The target is an EXPERA domain-containing protein from Streptomyces.

Target sequence: MPLLADSPPTPARRPAPASGDRMVLGFLAFSLTAALTLELYFVLHAQDLDERHDLFARGFQLYGRGDRTYAGQGDVYLPFALETINLCVVQVLNCALAHAVVRRRAWRHPLQLAIGSYLSGSVVLYFWHAHAAGYPDMPHHSVGGYVLFYVPNLPWLVGNLWMAAASFRALVRSVKEGETSR

Starting minibinder sequence: GLTEEDLRVLRHNNPVDFVFAAPIYQSLRMGLRRDPDNPRLRRALRRLARTPAGRVVERIVRAR

The predicted pose of the binder on its target:
Amino acid sequence: MPLLADSPPTPARRPAPASGDRMVLGFLAFSLTAALTLELYFVLHAQDLDERHDLFARGFQLYGRGDRTYAGQGDVYLPFALETINLCVVQVLNCALAHAVVRRRAWRHPLQLAIGSYLSGSVVLYFWHAHAAGYPDMPHHSVGGYVLFYVPNLPWLVGNLWMAAASFRALVRSVKEGETSR
Amino acid sequence: GLTEEDLRVLRHNNPVDFVFAAPIYQSLRMGLRRDPDNPRLRRALRRLARTPAGRVVERIVRAR
């Protein structure tokens, strides 16, 4: 049986992005696209959305069967606050994260953990608040109402939780490697 | 809608300004719905609407 003594690896040229990196970049592109289309539309039109008839308005009005505040009805302040933070703050951070992924910056995983935790946490808060209040903005408490409330938010919940978990594991590994090098 | 002039203004003056101007404009409008006689909010909205990005936001928001 050959001895598995490791020789020092030859320093490689900059390696190609791992498949996890491509998935992160794809998710960030999805998030930015959604922000510049759907979230910006809501910020611009939240106050008169129930009177509009274009394709975006019809999509938000459909979602309004799960949460009427996203159809421009009732107290739109929480969704407006969430969408403005996502559009203005989070997308700046997502652009910085995309840069850190591509350029392999040391601060990538702290940033990815922060973004992923915030966004997954904000979705959990949104769900929990509605549940605790008894879904006052769901017009009919039906299977269709609950599906429309929860399912469209799952890409953000799952994708950001995945990003946060991936960075948490990477940071733990880096800490362990630093301890064994001392 | 956006006109060709609005698109030219946005390309020339940095479209990022438009993305930030939209929520600021709408926040000021929401504040004025709660306190319509607030001179500080009214002045801030006017000042924002004088910027290139603010003019585009105002046109979009007020167009029906």

All structures and binding effects here are computed estimates that only experiments could confirm.

Problem: What is the expected binding outcome of the binder edits Phe20→Leu/Gln26→His/Arg33→Ser relative to the starting design?

Solution: Binding is likely much impaired, and the starting design stays. In that design, the binder's second helix sets Phe20 against target Cys88, while Gln26 hydrogen-bonds to the backbone of target Leu44 and rests on target Phe80. Arg33 hydrogen-bonds to target Gln47. The candidate has no reliable predicted placement, so the damage cannot be traced to any one edit.

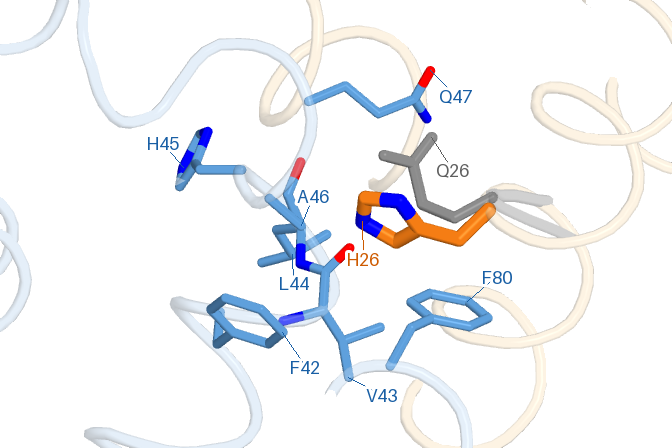
Gln26→His is overlaid on the earlier pose near target Leu44, Gln47 and Phe80, with the old side chain gray, the new one orange and target residues blue. Throughout, dashed lines are the polar contacts of just the one model drawn; a bond that most other predictions lack is treated as absent in the text.

Problem: How should Phe18→Tyr/Gln26→Asp rank against the starting design in binding the target?

Solution: It is predicted to rank far below, and is dropped. Binder Phe18 only grazes target Leu40 and Leu44, and tyrosine adds a hydroxyl beside these oily residues. Aspartate at 26 is shorter than glutamine and lacks its hydrogen-bond donor. Either could be costly, but the candidate yields no dependable pose to check.

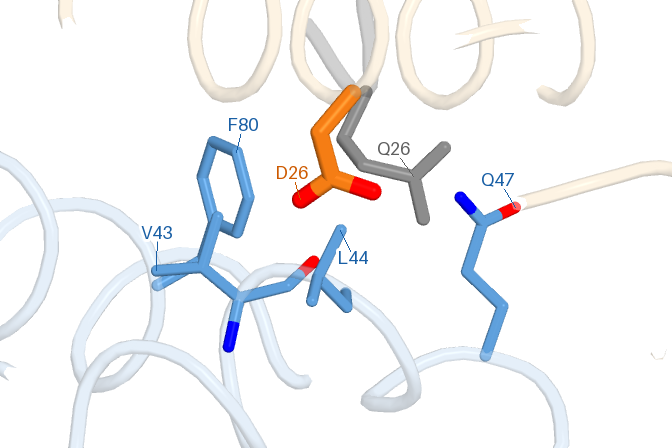
Gln26→Asp is overlaid on the earlier pose beside target Val43, Leu44, Gln47 and Phe80.

Problem: If the binder carried Phe20→Tyr/Arg33→Asn/Ala63→Tyr, would its binding get stronger?

Solution: No, predicted binding stays about the same, so the starting design remains. Tyr20 keeps a ring against target Cys88 and adds a hydrogen bond to its backbone. Asn33 still bonds to target Gln47 but loses arginine's close packing there. Tyr63, like the alanine before it, only brushes target Arg52. The changes may offset one another, or each may matter little.

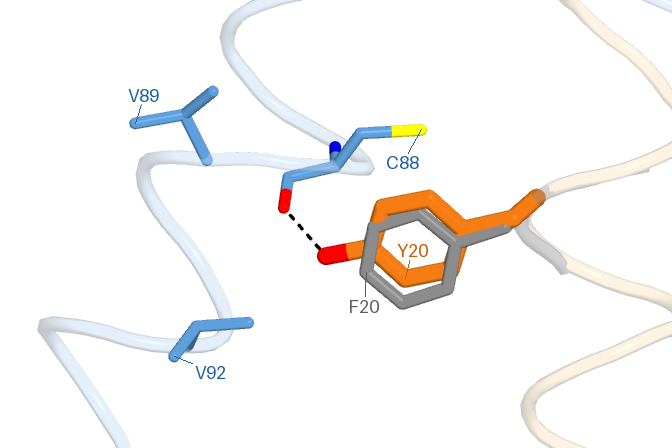
Phe20→Tyr is shown with target Cys88, Val89 and Val92.

Problem: Does Arg11→Ser/Val19→Ile/Arg33→Lys make this a weaker binder?

Solution: No, computed binding is essentially unchanged, and the edits are not kept. Binder Val19 lies against target Leu87, and the larger isoleucine also reaches target Leu36. Lys33 preserves both the hydrogen bond and the packing with target Gln47, while position 11 has no lasting contact either way. The wider hydrophobic contact brings no net gain in this combination.

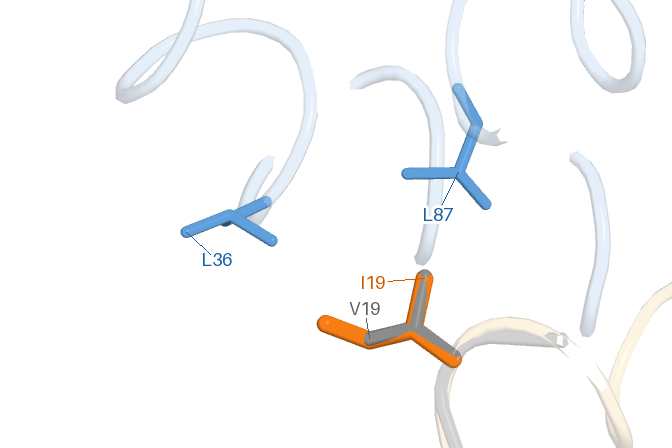
Val19→Ile is shown with target Leu36 and Leu87.

Problem: Evaluate Pro15→Phe/Arg29→Glu: better binder, worse binder, or equivalent?

Solution: It is a better binder by prediction and becomes the best design so far. Pro15, early in the binder's second helix, has no stable contact with the target, whereas Phe15 settles against target Leu36. Position 29 skims target Gln47 before and after. The new hydrophobic contact is a plausible cause, though the charge reversal at 29 may also contribute.

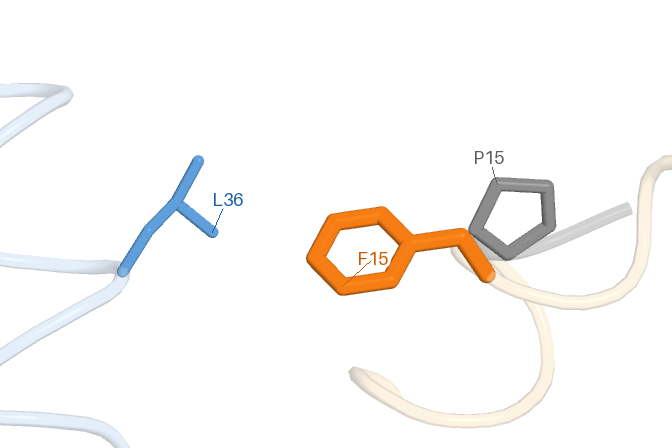
Pro15→Phe is shown with target Leu36.

Problem: Does the Phe18→Met/Arg33→Asn/Arg34→Lys/Ile60→Leu candidate bind more tightly than the best design so far?

Solution: No, modelled binding is about level, and the edits are set aside. Met18 and Leu60 turn glancing contacts into closer ones with target Leu40 and Leu44, respectively, and the backbone of binder Ala63 gains a hydrogen bond to target Arg52. Asn33 retains the bond to target Gln47 without the packing, and Lys34 loses a faint contact with target Tyr77. Gains and losses may cancel.

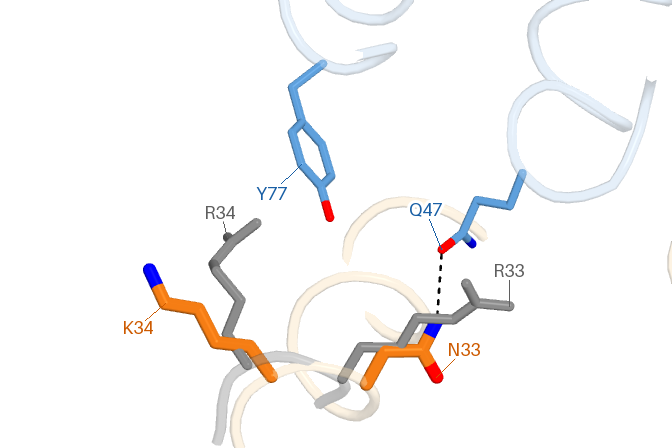
Arg33→Asn/Arg34→Lys is shown with target Gln47 and Tyr77.

Problem: What binding outcome is expected for Val19→Ile/Gln26→Glu/Arg33→Tyr relative to the best design so far?

Solution: Binding is likely far poorer, with no trustworthy pose, and the candidate is discarded. Ile19 has already been tolerated, which points toward the other edits. Glutamate has glutamine's shape, but when charged it cannot donate a hydrogen bond to the backbone of target Leu44. That is a reasonable suspect, although the bulky Tyr33 near target Gln47 could share the blame.

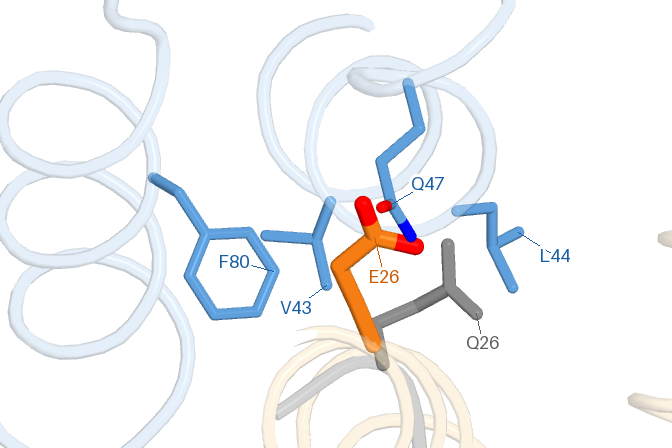
Gln26→Glu is overlaid on the earlier pose beside target Val43, Leu44, Gln47 and Phe80.

Problem: Where should Glu29→Lys/Met30→Tyr/Arg33→Asn rank against the best design so far?

Solution: Its predicted rank is lower, so it is not adopted. Tyr30 meets the same target residues as methionine: Gln47, Tyr77 and Phe80. Lys29 loses a light contact with target Gln47, and Asn33 keeps only the hydrogen bond there. Since Asn33 also appears in candidates that hold level, the rigid ring at 30 or the positive charge at 29 seems the likelier cost.

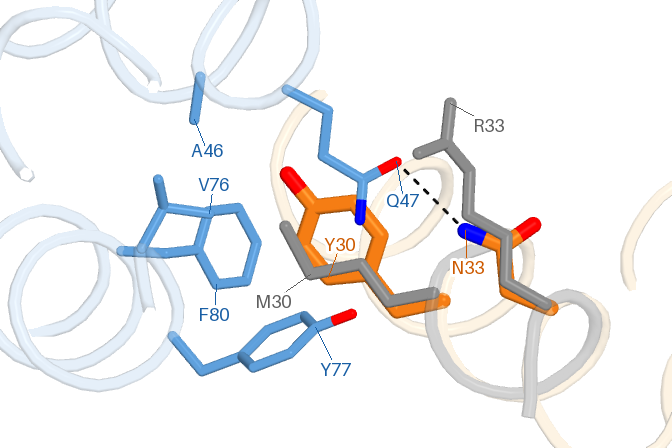
Met30→Tyr/Arg33→Asn is shown with target Gln47, Tyr77 and Phe80.

Problem: With Thr3→Ser/Val16→Pro/Val19→Ala/Glu29→Arg, would the binder hold the target more strongly?

Solution: No, it is expected to weaken greatly, and the best design so far stands. The candidate cannot be placed with confidence. Alanine at 19 removes much of the side chain that meets target Leu87, and Arg29 undoes an earlier edit. Binder Thr3 and Val16 have no regular target contact, but a proline at 16 could distort the helix that carries the interface.

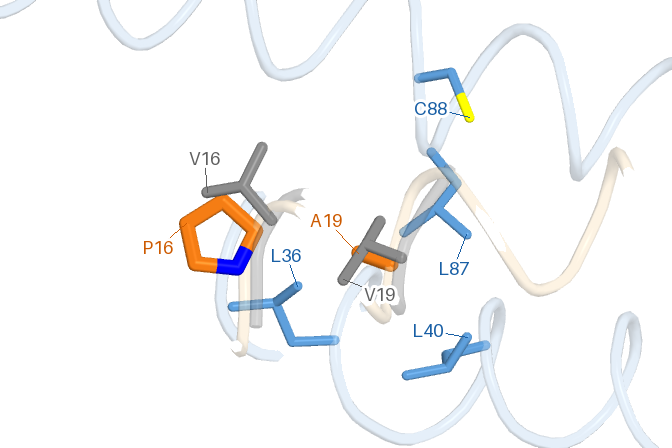
Val19→Ala/Val16→Pro is shown with target Leu36, Leu40, Leu87 and Cys88.

Problem: Does Arg33→Lys/Arg34→Ile weaken the binder?

Solution: Yes, predicted binding is weaker, and the pair is left behind. Lys33 keeps the hydrogen bond to target Gln47 but lies less closely against it. Ile34 gives up arginine's slight contact with target Tyr77. Lys33 has been tolerated before, so the suspicion falls on exchanging a long polar side chain at 34 for a branched hydrophobic one.

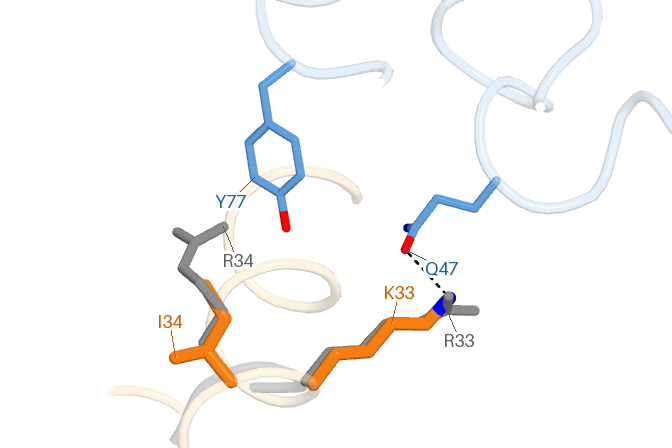
Arg33→Lys/Arg34→Ile is shown with target Gln47 and Tyr77.

Problem: Is His12→Gly/Val19→Ile/Arg33→Lys better than, worse than or equivalent to the best design so far?

Solution: It is computed to be better, and these edits are carried forward. Ile19 extends beyond target Leu87 to Leu36 and Leu40, and Lys33 maintains the bond to target Gln47. Position 12, in a binder loop, stays clear of the target. Ile19 and Lys33 gave no gain earlier, so the benefit may depend on the flexible Gly12 or on the changed background, where Phe15 also meets target Leu36.

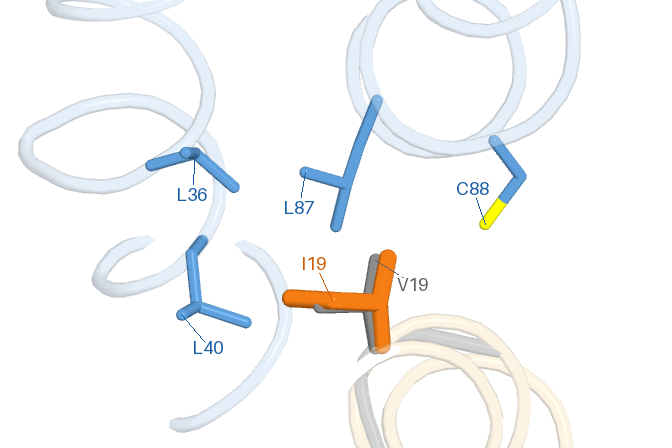
Val19→Ile is shown with target Leu36, Leu40, Leu87 and Cys88.

Problem: Does the Pro23→Asp/Val61→Met candidate bind more tightly than the best design so far?

Solution: No, predicted binding is much weaker, and the candidate is rejected. Binder Pro23 nestles among target Val43, Thr84 and Cys88, while Val61, on the fourth helix, lightly meets target Leu44. No credible pose emerges after the edits. Burying a charged aspartate in that largely nonpolar site is probably costly, though Met61 is not tested alone.

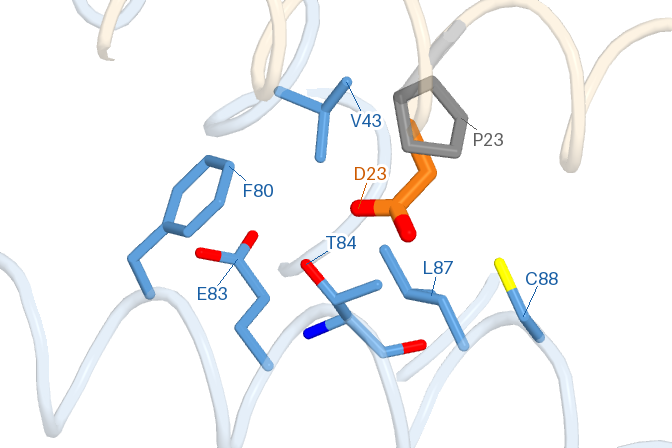
Pro23→Asp is shown with target Val43, Thr84, Leu87 and Cys88.

Problem: What should be expected of Ile19→Phe/Pro23→Val/Met30→Phe/Lys33→Thr relative to the best design so far?

Solution: Binding is likely severely impaired, so nothing is kept. Every edit alters an interface residue, and the resulting pose is uncertain. Rings at 19 and 30 may crowd the target leucines and the target Tyr77 and Phe80 patch, respectively. Valine reshapes the contact at 23, and Thr33 may fall short of target Gln47. Staying hydrophobic evidently does not guarantee a fit.

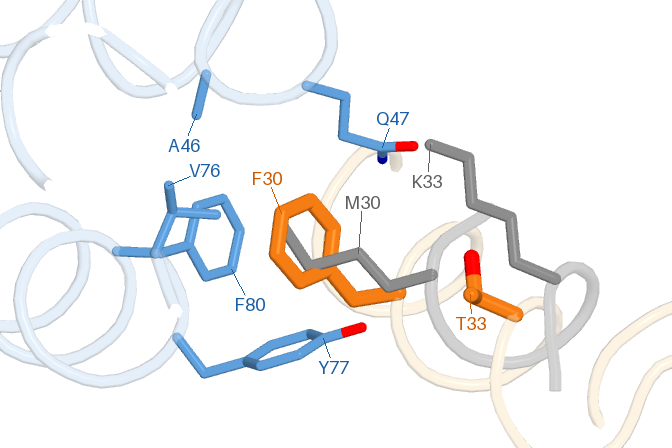
Met30→Phe/Lys33→Thr is shown with target Gln47, Tyr77 and Phe80.

Problem: How should Phe18→Gln/Phe20→Ser/Ser27→Ala/Ile60→Val rank against the best design so far?

Solution: It falls far below in the prediction, without a convincing pose, and is dropped. Polar side chains replace the binder's rings near target Leu40 and Cys88. Ser27, which rests on target Phe80, and Ile60, at the fringe of target Leu44 and His45, both shrink. Lost hydrophobic surface is a likely explanation, but the effects cannot be separated.

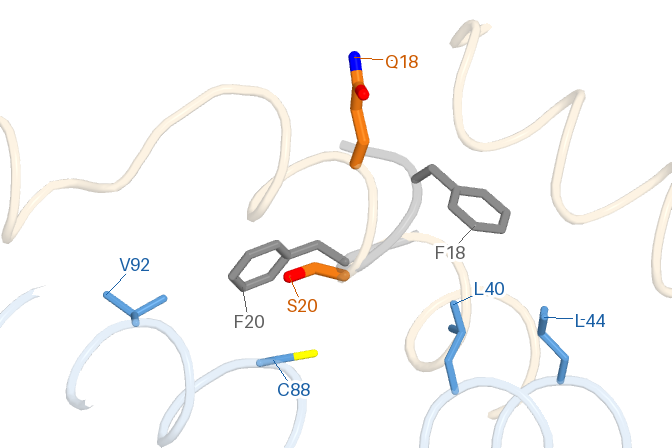
Phe20→Ser/Phe18→Gln is shown with target Leu40, Leu44, Cys88 and Val92.

Problem: If the binder carried Asn13→Pro/Asn14→Gln/Ile24→Ala/Arg46→Glu, would its binding strengthen?

Solution: Yes, it is predicted to strengthen, and this becomes the best design so far. None of these positions has a persistent target contact before or after, so contacts do not explain the gain. Proline often suits the start of a helix, where 13 sits, and glutamine and alanine favor helices. The edits may therefore steady the binder's own fold.

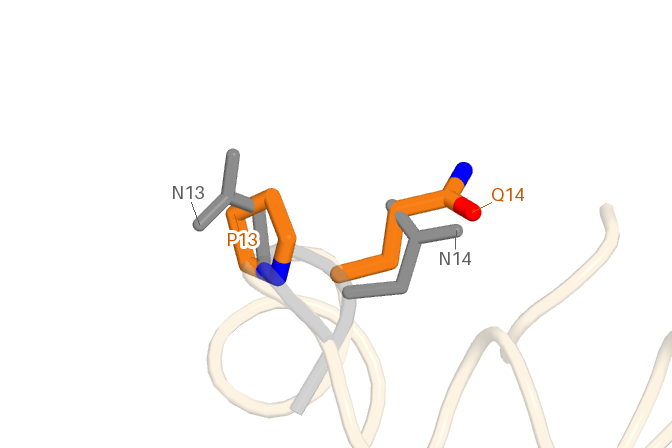
Asn13→Pro/Asn14→Gln is shown, with no target residue near enough to draw.

Problem: Does Phe18→Ile/Gln26→Lys/Ser27→Tyr/Glu29→Tyr make this a weaker binder?

Solution: Yes, it is predicted to be far weaker and is not retained. In the best design so far, Phe18 lies against target Leu40, and Gln26 bonds to the backbone of target Leu44 while touching Phe80. Lysine may not reproduce that fit, and tyrosines at 27 and 29 add bulk near target Phe80 and Gln47. With no reliable pose, these remain possibilities.

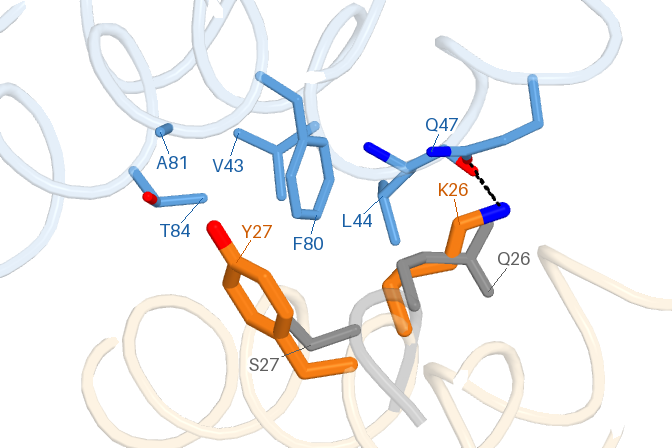
Gln26→Lys/Ser27→Tyr is overlaid on the earlier pose near target Leu44, Gln47, Phe80 and Thr84.

Problem: Evaluate Ile19→Gln/Ser27→Gln/Glu29→Gly/Lys33→Glu: better, worse, or equivalent?

Solution: It is a much worse binder by prediction and is discarded. Gln19 still meets target Leu36 and bonds to the backbone of target Leu87, but loses the packing with Leu40 and Leu87. Gln27 moves closer to target Phe80, and Glu33 keeps the bond to target Gln47. Gly29 loses its faint contact and may loosen the helix, while binder Val61 slips off target Leu44. The new hydrogen bond seems not to repay these losses.

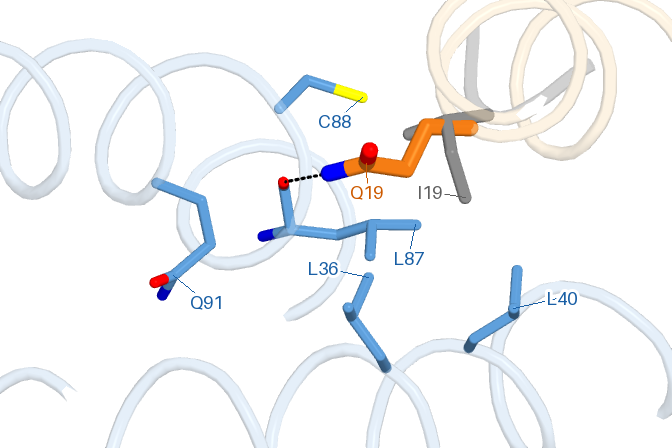
Ile19→Gln is shown with target Leu36, Leu40, Leu87 and Cys88.

The best design overall carries His12→Gly/Asn13→Pro/Asn14→Gln/Pro15→Phe/Val19→Ile/Ile24→Ala/Arg29→Glu/Arg33→Lys/Arg46→Glu. It has a confidently modelled interface and is predicted to bind far better than the starting design.

Final sequence: GLTEEDLRVLRGPQFVDFIFAAPAYQSLEMGLKRDPDNPRLRRALERLARTPAGRVVERIVRAR

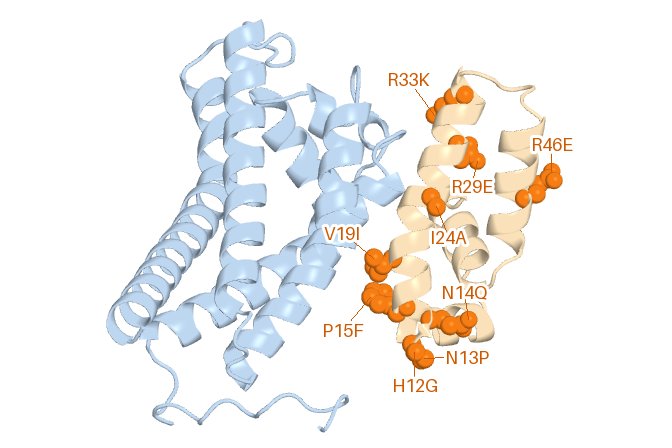
The final complex shows the target in pale blue, the binder in pale orange and the side chains that differ from the start as orange spheres.

The predictions favor a binder whose second helix presents a well-fitted hydrophobic face. Phe15, Phe18 and Ile19 cover the target patch of Leu36, Leu40 and Leu87. A ring at 20, phenylalanine or tyrosine, meets target Cys88. Compact Pro23 fits among target Val43, Thr84 and Cys88, while Ala22 and Val61 lie against target Leu44.

Farther along, they favor Gln26 bonding to the backbone of target Leu44, since every candidate replacing it fares far worse, though always with other edits. Flexible Met30 suits target Gln47, Tyr77 and Phe80. Position 33 accepts arginine, lysine or asparagine as a partner for target Gln47, and Arg34 hydrogen-bonds to target Tyr77 in the final model. Glu29 and the edits away from the interface are worth keeping, although their individual contributions are unknown.

The predictions disfavor combinations that put small or polar side chains at 19 or 20, charge at 23 or 26, rings at 19 or 30, isoleucine at 34, or helix-disrupting residues at 16 or 29.